Student: The target is a DNA repair ATPase from Pasteurellaceae, possibly a single domain of it: MAYTLDKKLKELEFERKQVREHLSLLDDKIYTLRKAIQIMEEEHRDVTEYDTSQFQYRTRRRRFTTNSATLIICLLKTEPNRYWRVEEITKEILIADNQPNTPVNRTYIKNVHAAMDRLLKKGIVERQSDKAHKVALWRLKTEK

The starting nanobody, numbered sequentially along its chain, is: EVQLVESGGGLVQAGGSLRLSCVASGINIGLYGAAWYRQPPGNERDWVATIFHGRPRYADSVKGRFTVSRDNAKNTLYLQMNSLEPEDTATYYCWDLLYDIWGQGTLVTVSS

Computed backbone of the complex, before any changes:
Amino acid sequence: MAYTLDKKLKELEFERKQVREHLSLLDDKIYTLRKAIQIMEEEHRDVTEYDTSQFQYRTRRRRFTTNSATLIICLLKTEPNRYWRVEEITKEILIADNQPNTPVNRTYIKNVHAAMDRLLKKGIVERQSDKAHKVALWRLKTEK
Amino acid sequence: EVQLVESGGGLVQAGGSLRLSCVASGINIGLYGAAWYRQPPGNERDWVATIFHGRPRYADSVKGRFTVSRDNAKNTLYLQMNSLEPEDTATYYCWDLLYDIWGQGTLVTVSS
């Protein structure tokens, strides 16, 4: 009886910790949106006079919210015989990270290149040179 | 206990349809991708279809005939197989890409 209750208590404590993490993430999002609304109201009091055709809205897209190595490995498993360019990998894992409209820029490509180099050193992926287009092609290393 | 259990296989005539199910317990199936593979009698396992963050991919031999989908509420991966051909005869397996686990398989036989 006491052992079973202790195990259940630990499970509930772990769940409570996870709920607190999710709440903290929501608080961060709410804070960001409140600041954005405040800036819009202070700088653009007469919104009807503001030319929004020139407005460029930026979101934070410098980091993946999920472990990028995990996303890469799972992506490469989706078509096991396909060779991928890093740009293609970057686009797909941005979509998988809930960033489908994030442009594939140099920062993201460099992050994916670093992850691919680490996976190569671990023997998890292999690299092939496409001399016709002067780019590297990547896939999961086959057994053998 | 983590398990994947396939069902829905059986005997069907060429041109017919079947819907395979893969029910997961202990994990959320396909959270980071899940796939269907098949093993024809006396042959190796061949990739059939994958779904990754809601985006399906298919082997050329099944494009336009098979549809993979995932139902989060039921923790189930589906494979809708239409216009079946005798060459589709195989044991079909589901695979979770993140956890790297397989189901037991369900036999599909397509007769002429």
């Amino acid at each position: 009886m006491a052992y079973t209750l202790d195990k259940k208590l630990k499970e509930l404590e772990f769940e409570r910790k996870q709920v607190r993490e999710h709440l903290s993430l929501l608080d961060d999002k709410i804070y960001t949106l409140r600041k954005a609304i405040q800036i819009m109201e202070e700088e653009h009091r007469d919104v009807t006079e503001y030319d929004t055709s020139q407005f460029q809205y930026r979101t934070r897209r410098r980091r993946f919210t999920t472990n990028s190595a995990t996303l890469i490995i799972c992506l490469l498993k989706t078509e096991p015989n396909r060779y991928w360019r890093v740009e293609e990998i970057t686009k797909e894992i941005l979509i998988a990270d809930n960033q489908p409209n994030t442009p594939v820029n140099r920062t993201y490509i460099k992050n994916v290149h670093a992850a691919m180099d680490r996976l190569l050193k671990k023997g998890i992926v292999e690299r092939q040179s496409d001399k016709a287009h002067k780019v590297a092609l990547w896939r999961l290393k086959t057994e053998k | 206990e983590v398990q994947l259990v396939e069902s829905g296989g059986g005997l069907v005539q060429a041109g017919g349809s079947l819907r395979l199910s893969c029910v997961a317990s202990g994990i959320n199936i396909g959270l980071y991708g899940a796939a269907w593979y098949r093993q024809p009698p006396g042959n190796e396992r061949d990739w059939v279809a994958t779904i990754f963050h809601g985006r399906p991919r298919y082997a050329d031999s099944v494009k336009g005939r098979f549809t993979v989908s995932r139902d989060n509420a039921k923790n189930t991966l589906y494979l809708q197989m239409n216009s079946l051909e005798p060459e589709d005869t195989a044991t079909y397996y589901c695979w979770d890409l993140l956890y790297d686990i397989w189901g037991q398989g369900t036999l599909v036989t397509v007769s002429s």

Tutor: All the structures and changes in binding here come from computation, not measurement.

Student: What does L98→V in the nanobody's CDR3 do?

Tutor: It is predicted to diminish binding severely, so the starting design remains the incumbent. L98 rests against C74 in a target helix, and the mutant has no reliable placement. Valine is shorter and branches nearer the backbone, which may cost it reach or disturb the loop.

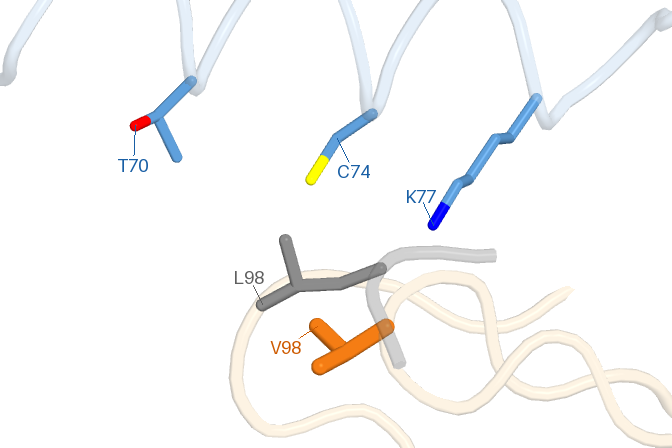
L98→V near T70, C74 and K77, with the old side chain gray, the new one orange and target residues blue. Only one of the repeated predictions is pictured each time, with dashes for its possible hydrogen bonds; the discussion ignores those that don't recur across predictions.

Student: And W95→D, also in CDR3?

Tutor: That mutant is predicted to bind worse and is dropped. W95 lies against the target's K77, and with aspartate the binding mode becomes uncertain. An acid beside a lysine sounds attractive, but lysine also has a long hydrocarbon stem, which a broad ring probably covers better.

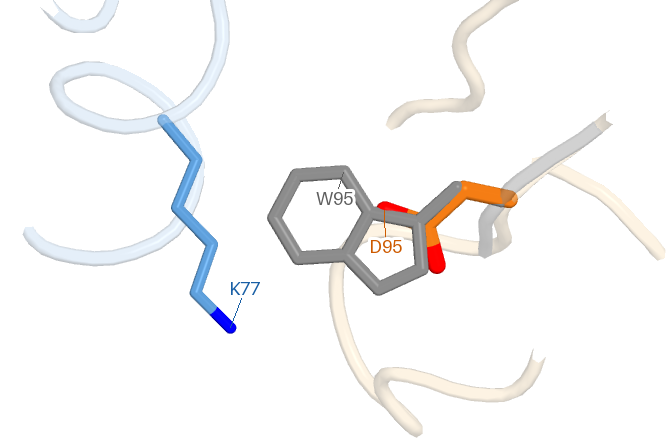
W95→D beside the target's K77, with the mutant laid onto the earlier pose.

Student: How about L97→P in the same loop?

Tutor: The swap is predicted to destabilize the complex greatly, and we keep leucine. L97 nestles against the target's C74, K77 and T78, and its backbone hydrogen-bonds to K77. No dependable pose emerges with proline, whose constrained backbone and missing amide hydrogen could spoil that arrangement.

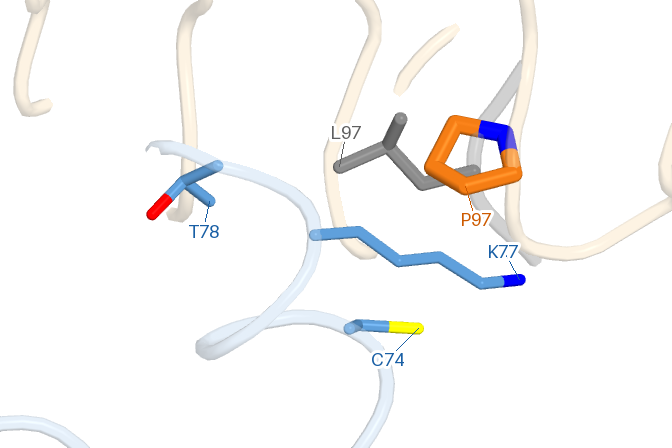
L97→P near the target's C74, K77 and T78, with the mutant laid onto the earlier pose.

Student: What happens with F52→Q in CDR2?

Tutor: It is predicted to bind far more weakly, so F52 stays. The ring sits on a largely nonpolar helical patch formed by the target's C74, L75, T78 and A96. The mutant cannot be placed with confidence, plausibly because a flexible, polar amide covers that patch poorly.

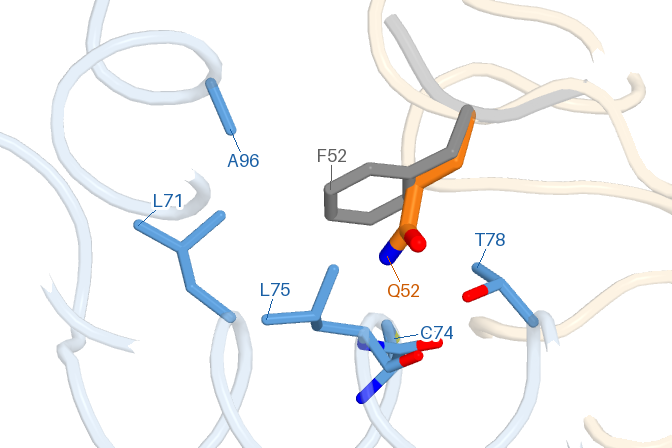
F52→Q among the target's L71, C74, L75, T78 and A96, with the mutant laid onto the earlier pose.

Student: What about Y32→H/L97→E, in CDR1 and CDR3?

Tutor: Together they are predicted to impair binding badly, and neither is kept. Y32 covers the target's T66, L71 and C74, while L97 meets C74, K77 and T78. The mutant finds no convincing pose. Both swaps add polarity around C74, a likely problem, but their effects cannot be separated.

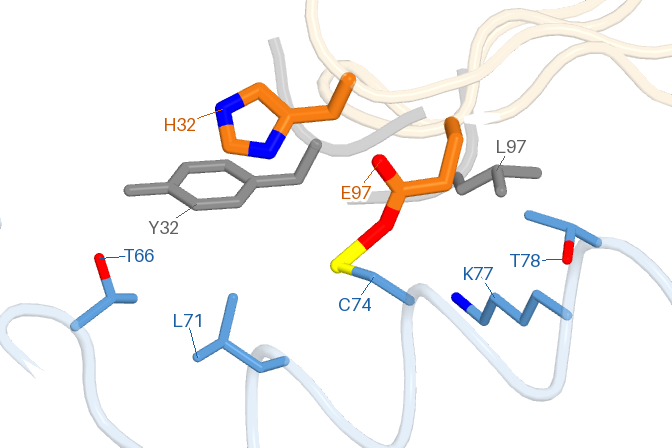
Y32→H/L97→E with the target's T66, L71, C74, K77 and T78.

Student: Does D100→N in CDR3 make a difference?

Tutor: Predicted binding is essentially unchanged, and the incumbent stands. Aspartate and asparagine both just graze the target's K77, although the pose moves. The negative charge seems to contribute little at that fringe.

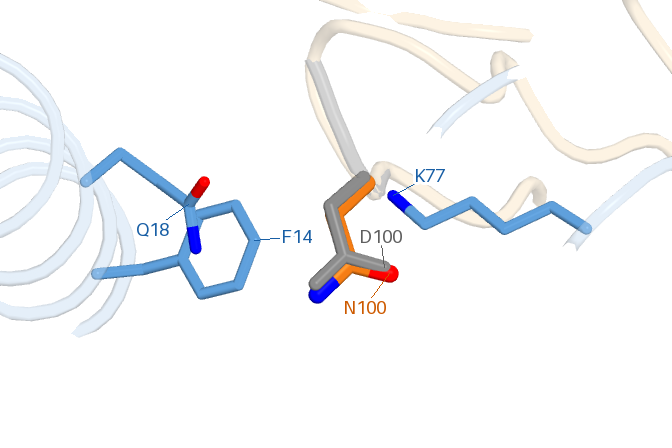
D100→N with the target's F14, Q18 and K77, the old binder laid onto the new pose.

Student: And Y32→F/R55→F, in CDR1 and CDR2?

Tutor: The pair is predicted to diminish binding and is set aside. In the incumbent, Y32 lies over the target's T66, L71 and C74, and R55 forms a salt bridge with E92 while leaning on I95. The mutant's placement is unresolved. It lacks both the tyrosine hydroxyl and the charge that pairs with E92, and either loss could matter.

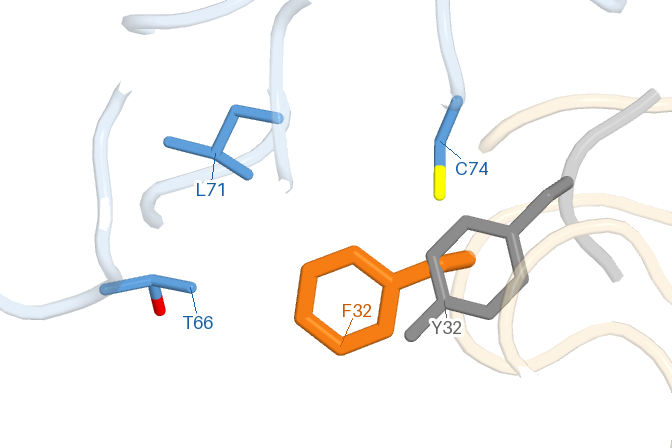
The Y32→F swap beside the target's T66, L71 and C74.

Student: What does T50→S in CDR2 do?

Tutor: It is predicted to boost binding, and this mutant becomes the incumbent. Like threonine, serine touches the target's T78 and hydrogen-bonds to its backbone, so the contacts don't explain the gain. The pose does move, and perhaps shedding the branching methyl lets the surfaces settle together differently.

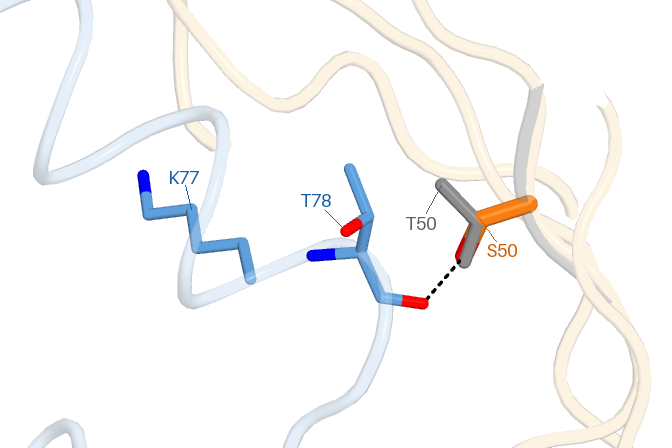
T50→S near the target's K77 and T78, with the old binder laid onto the new pose.

Student: With S50 in place, how does Y99→S in CDR3 fare?

Tutor: It is predicted to bind about as well, so the incumbent holds. Y99 only brushes the target's Q18, and serine brushes F14 and Q18. The ring appears to do little at this edge.

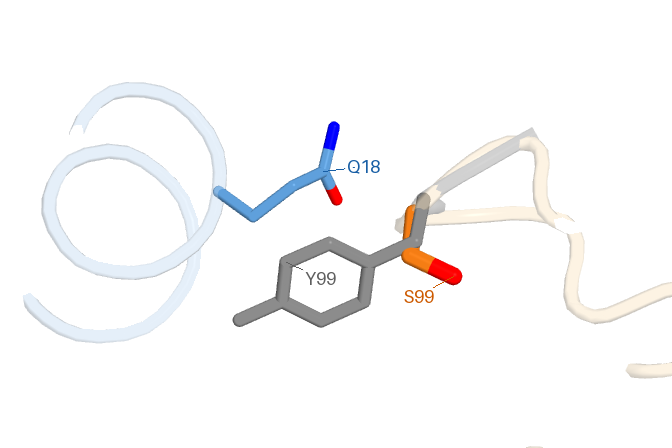
Y99→S near the target's Q18, with the old binder laid onto the new pose.

Student: And Y99→L?

Tutor: The prediction shows no real change in binding, and tyrosine stays. The pose adjusts, and the faint touch on the target's Q18 gives way to no consistent contact. A hydrophobic side chain presumably needs a surface to bury against before it can help.

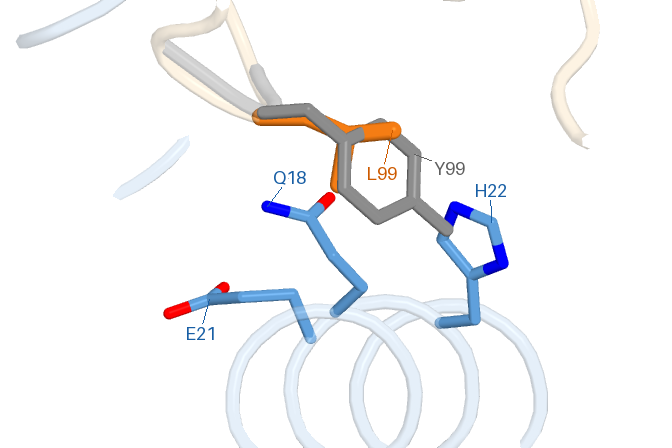
Y99→L near the target's Q18, E21 and H22, with the old binder laid onto the new pose.

Student: What about F52→Y/R57→L, both in CDR2?

Tutor: That mutant is predicted to bind much worse and goes no further. F52 occupies the target's C74, L75, T78 and A96 patch. R57 lies along T78 and E79 and makes salt bridges with E79 and E92, despite the like charge of the target's R82 nearby. No trustworthy pose remains. The added hydroxyl may not suit the patch, or leucine may not suit the charged neighborhood.

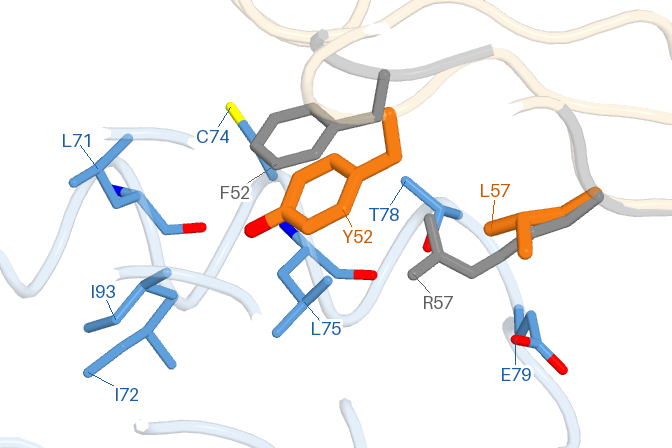
F52→Y/R57→L near target residues including C74, L75, T78 and E79, with the mutant laid onto the earlier pose.

Student: How does L97→F/Y99→S in CDR3 turn out?

Tutor: It is predicted to bind more tightly, and both swaps join S50 in the new incumbent. In a shifted pose, F97 keeps leucine's contacts with the target's C74, K77 and T78, along with the backbone hydrogen bond to K77. S99 makes no lasting contact. Since Y99→S alone makes little difference, phenylalanine is the likely source of the gain, perhaps by covering the same helical surface more fully.

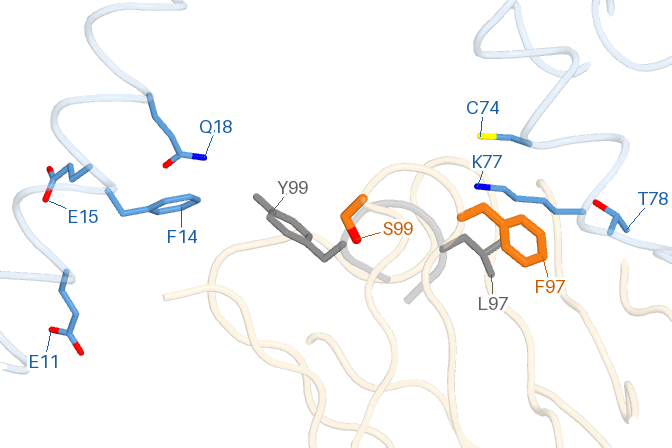
L97→F/Y99→S with the target's C74, K77 and T78, and its E11, F14, E15 and Q18.

Student: And F52→H/R55→Y in CDR2?

Tutor: These swaps are predicted to destabilize the complex sharply, so both are discarded. The incumbent has F52 on the target's C74, L75, T78 and A96, and R55 paired with E92, whereas the mutant has no clear binding mode. Histidine is smaller and more polar than phenylalanine, and tyrosine cannot make the salt bridge. Either could be responsible.

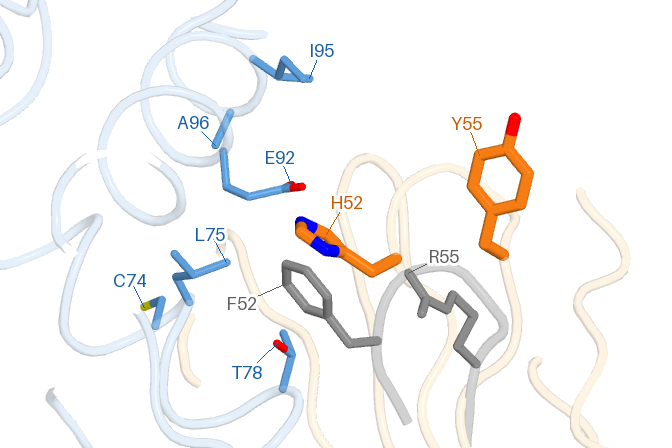
F52→H/R55→Y with the target's C74, L75, T78, E92, I95 and A96.

Student: What comes of S50→L/L98→S, in CDR2 and CDR3?

Tutor: The combination is predicted to impair binding heavily, leaving the incumbent as it is. S50 hydrogen-bonds to the backbone of the target's T78, and L98 now only skims T70 and C74. The mutant cannot be positioned reliably. Leucine's side chain offers no hydrogen bond at 50, and L98 may help shape CDR3, but neither swap is isolated here.

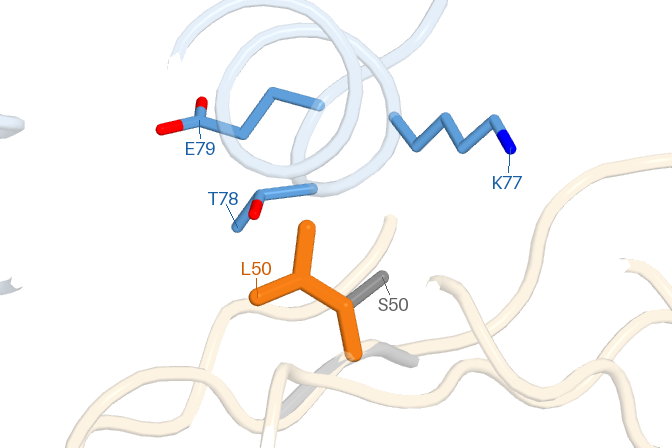
The S50→L swap near the target's K77, T78 and E79, with the mutant laid onto the earlier pose.

Student: What about S50→N by itself?

Tutor: Binding is predicted to stay about level, and we keep serine. Asparagine also touches the target's T78 and hydrogen-bonds to its backbone. The pose moves, and the nanobody's framework residue W47 loses contact with the target's E79 and P80. So position 50 can apparently take a somewhat larger polar group that preserves the bond.

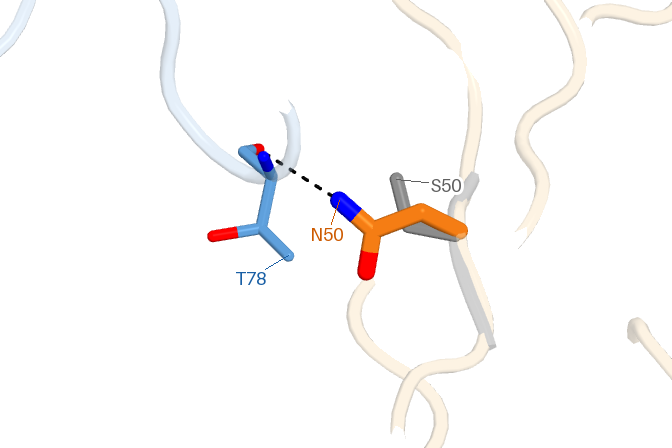
S50→N beside the target's T78, with the old binder laid onto the new pose.

Student: And S50→R/F97→M?

Tutor: This mutant is predicted to bind far more weakly and is not retained. S50 and F97 both meet the target's T78, with F97 also on C74 and K77, and no credible pose survives their replacement. Arginine may be too long for the space, or flexible methionine may cover less than the ring. The pair doesn't tell us which.

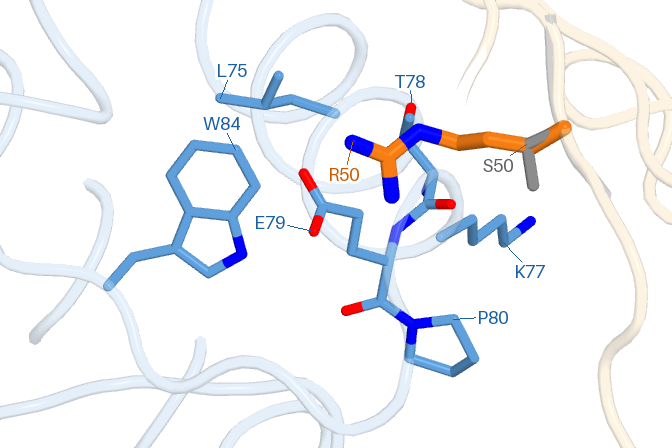
The S50→R swap near target residues including K77, T78, E79 and P80, with the mutant laid onto the earlier pose.

Student: What does H53→F in CDR2 do?

Tutor: It is predicted to improve binding, making this mutant the incumbent. H53 touches the target's A96 and hydrogen-bonds to its backbone. Phenylalanine gives up that bond but contacts both A96 and L71. Elsewhere, the nanobody's W47 gains a hydrogen bond to the T78 backbone, and R55 regains its contact with I95. Wider nonpolar coverage and those adjustments seem to outweigh the lost bond.

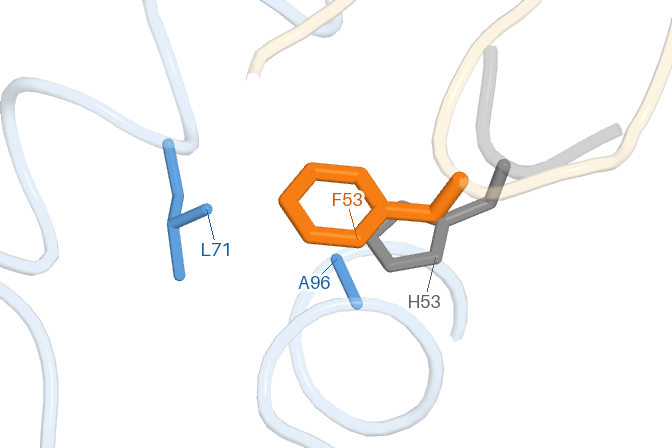
H53→F beside the target's L71 and A96.

Student: How about R57→K in CDR2?

Tutor: It is predicted to bind much the same, so arginine remains. In a shifted pose, lysine still touches the target's E79 and sits near R82, but the salt bridges to E79 and E92 are gone. Those bridges may be worth less than they appear, perhaps because charge pairs compete with water.

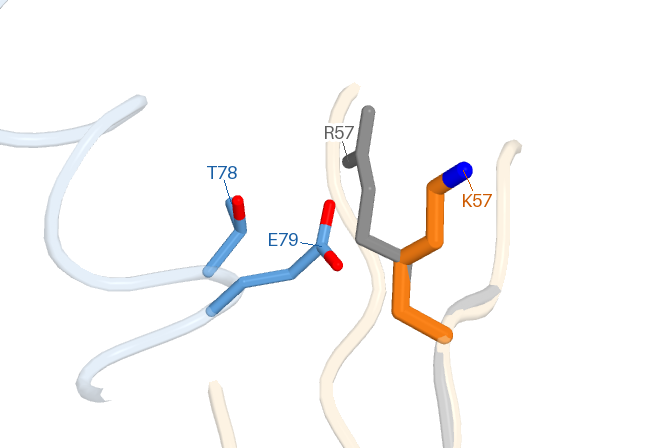
R57→K near the target's T78 and E79, with the old binder laid onto the new pose.

Student: Which design is best overall?

Tutor: The one carrying T50→S/H53→F/L97→F/Y99→S. It is predicted to bind far better than the starting nanobody, though its modelled interface is only moderately certain. Its sequence is: EVQLVESGGGLVQAGGSLRLSCVASGINIGLYGAAWYRQPPGNERDWVASIFFGRPRYADSVKGRFTVSRDNAKNTLYLQMNSLEPEDTATYYCWDFLSDIWGQGTLVTVSS

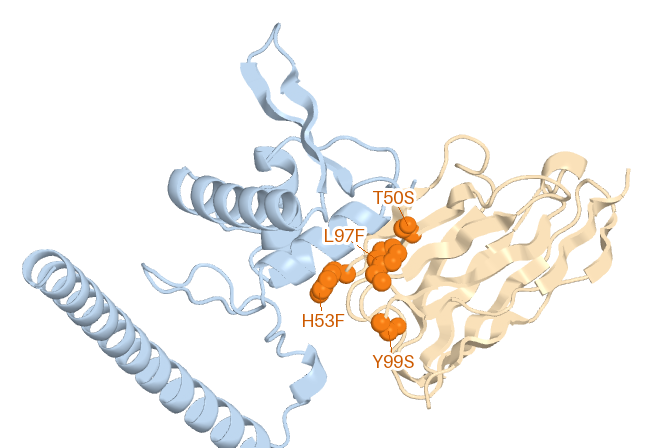
The whole final complex, with the target pale blue, the binder pale orange and side chains that differ from the start as orange spheres.

Student: So what does this target want from a binder?

Tutor: The predictions favor aromatic cover for the target's helical surface around L71, C74, L75, T78 and A96. The nanobody supplies it with phenylalanines at 52, 53 and 97, flanked by Y32, while W95 lies against the target's K77. Position 97 also keeps a backbone hydrogen bond to K77. At 50, they favor a compact polar residue that bonds to the T78 backbone, with serine ahead of threonine and asparagine about equal to serine.

Around that center, the nanobody's W47 meets the target's T78, E79 and P80, and R55 pairs with E92, although neither is changed on its own. Position 57 accepts arginine or lysine, and 99 and 100 tolerate the swaps tried. The predictions argue against glutamine at 52, aspartate at 95, proline at 97 and valine at 98, despite leucine's light contact there. Other polar replacements at 52 or 97, and leucine or arginine at 50, also look risky, though that evidence comes only from paired swaps.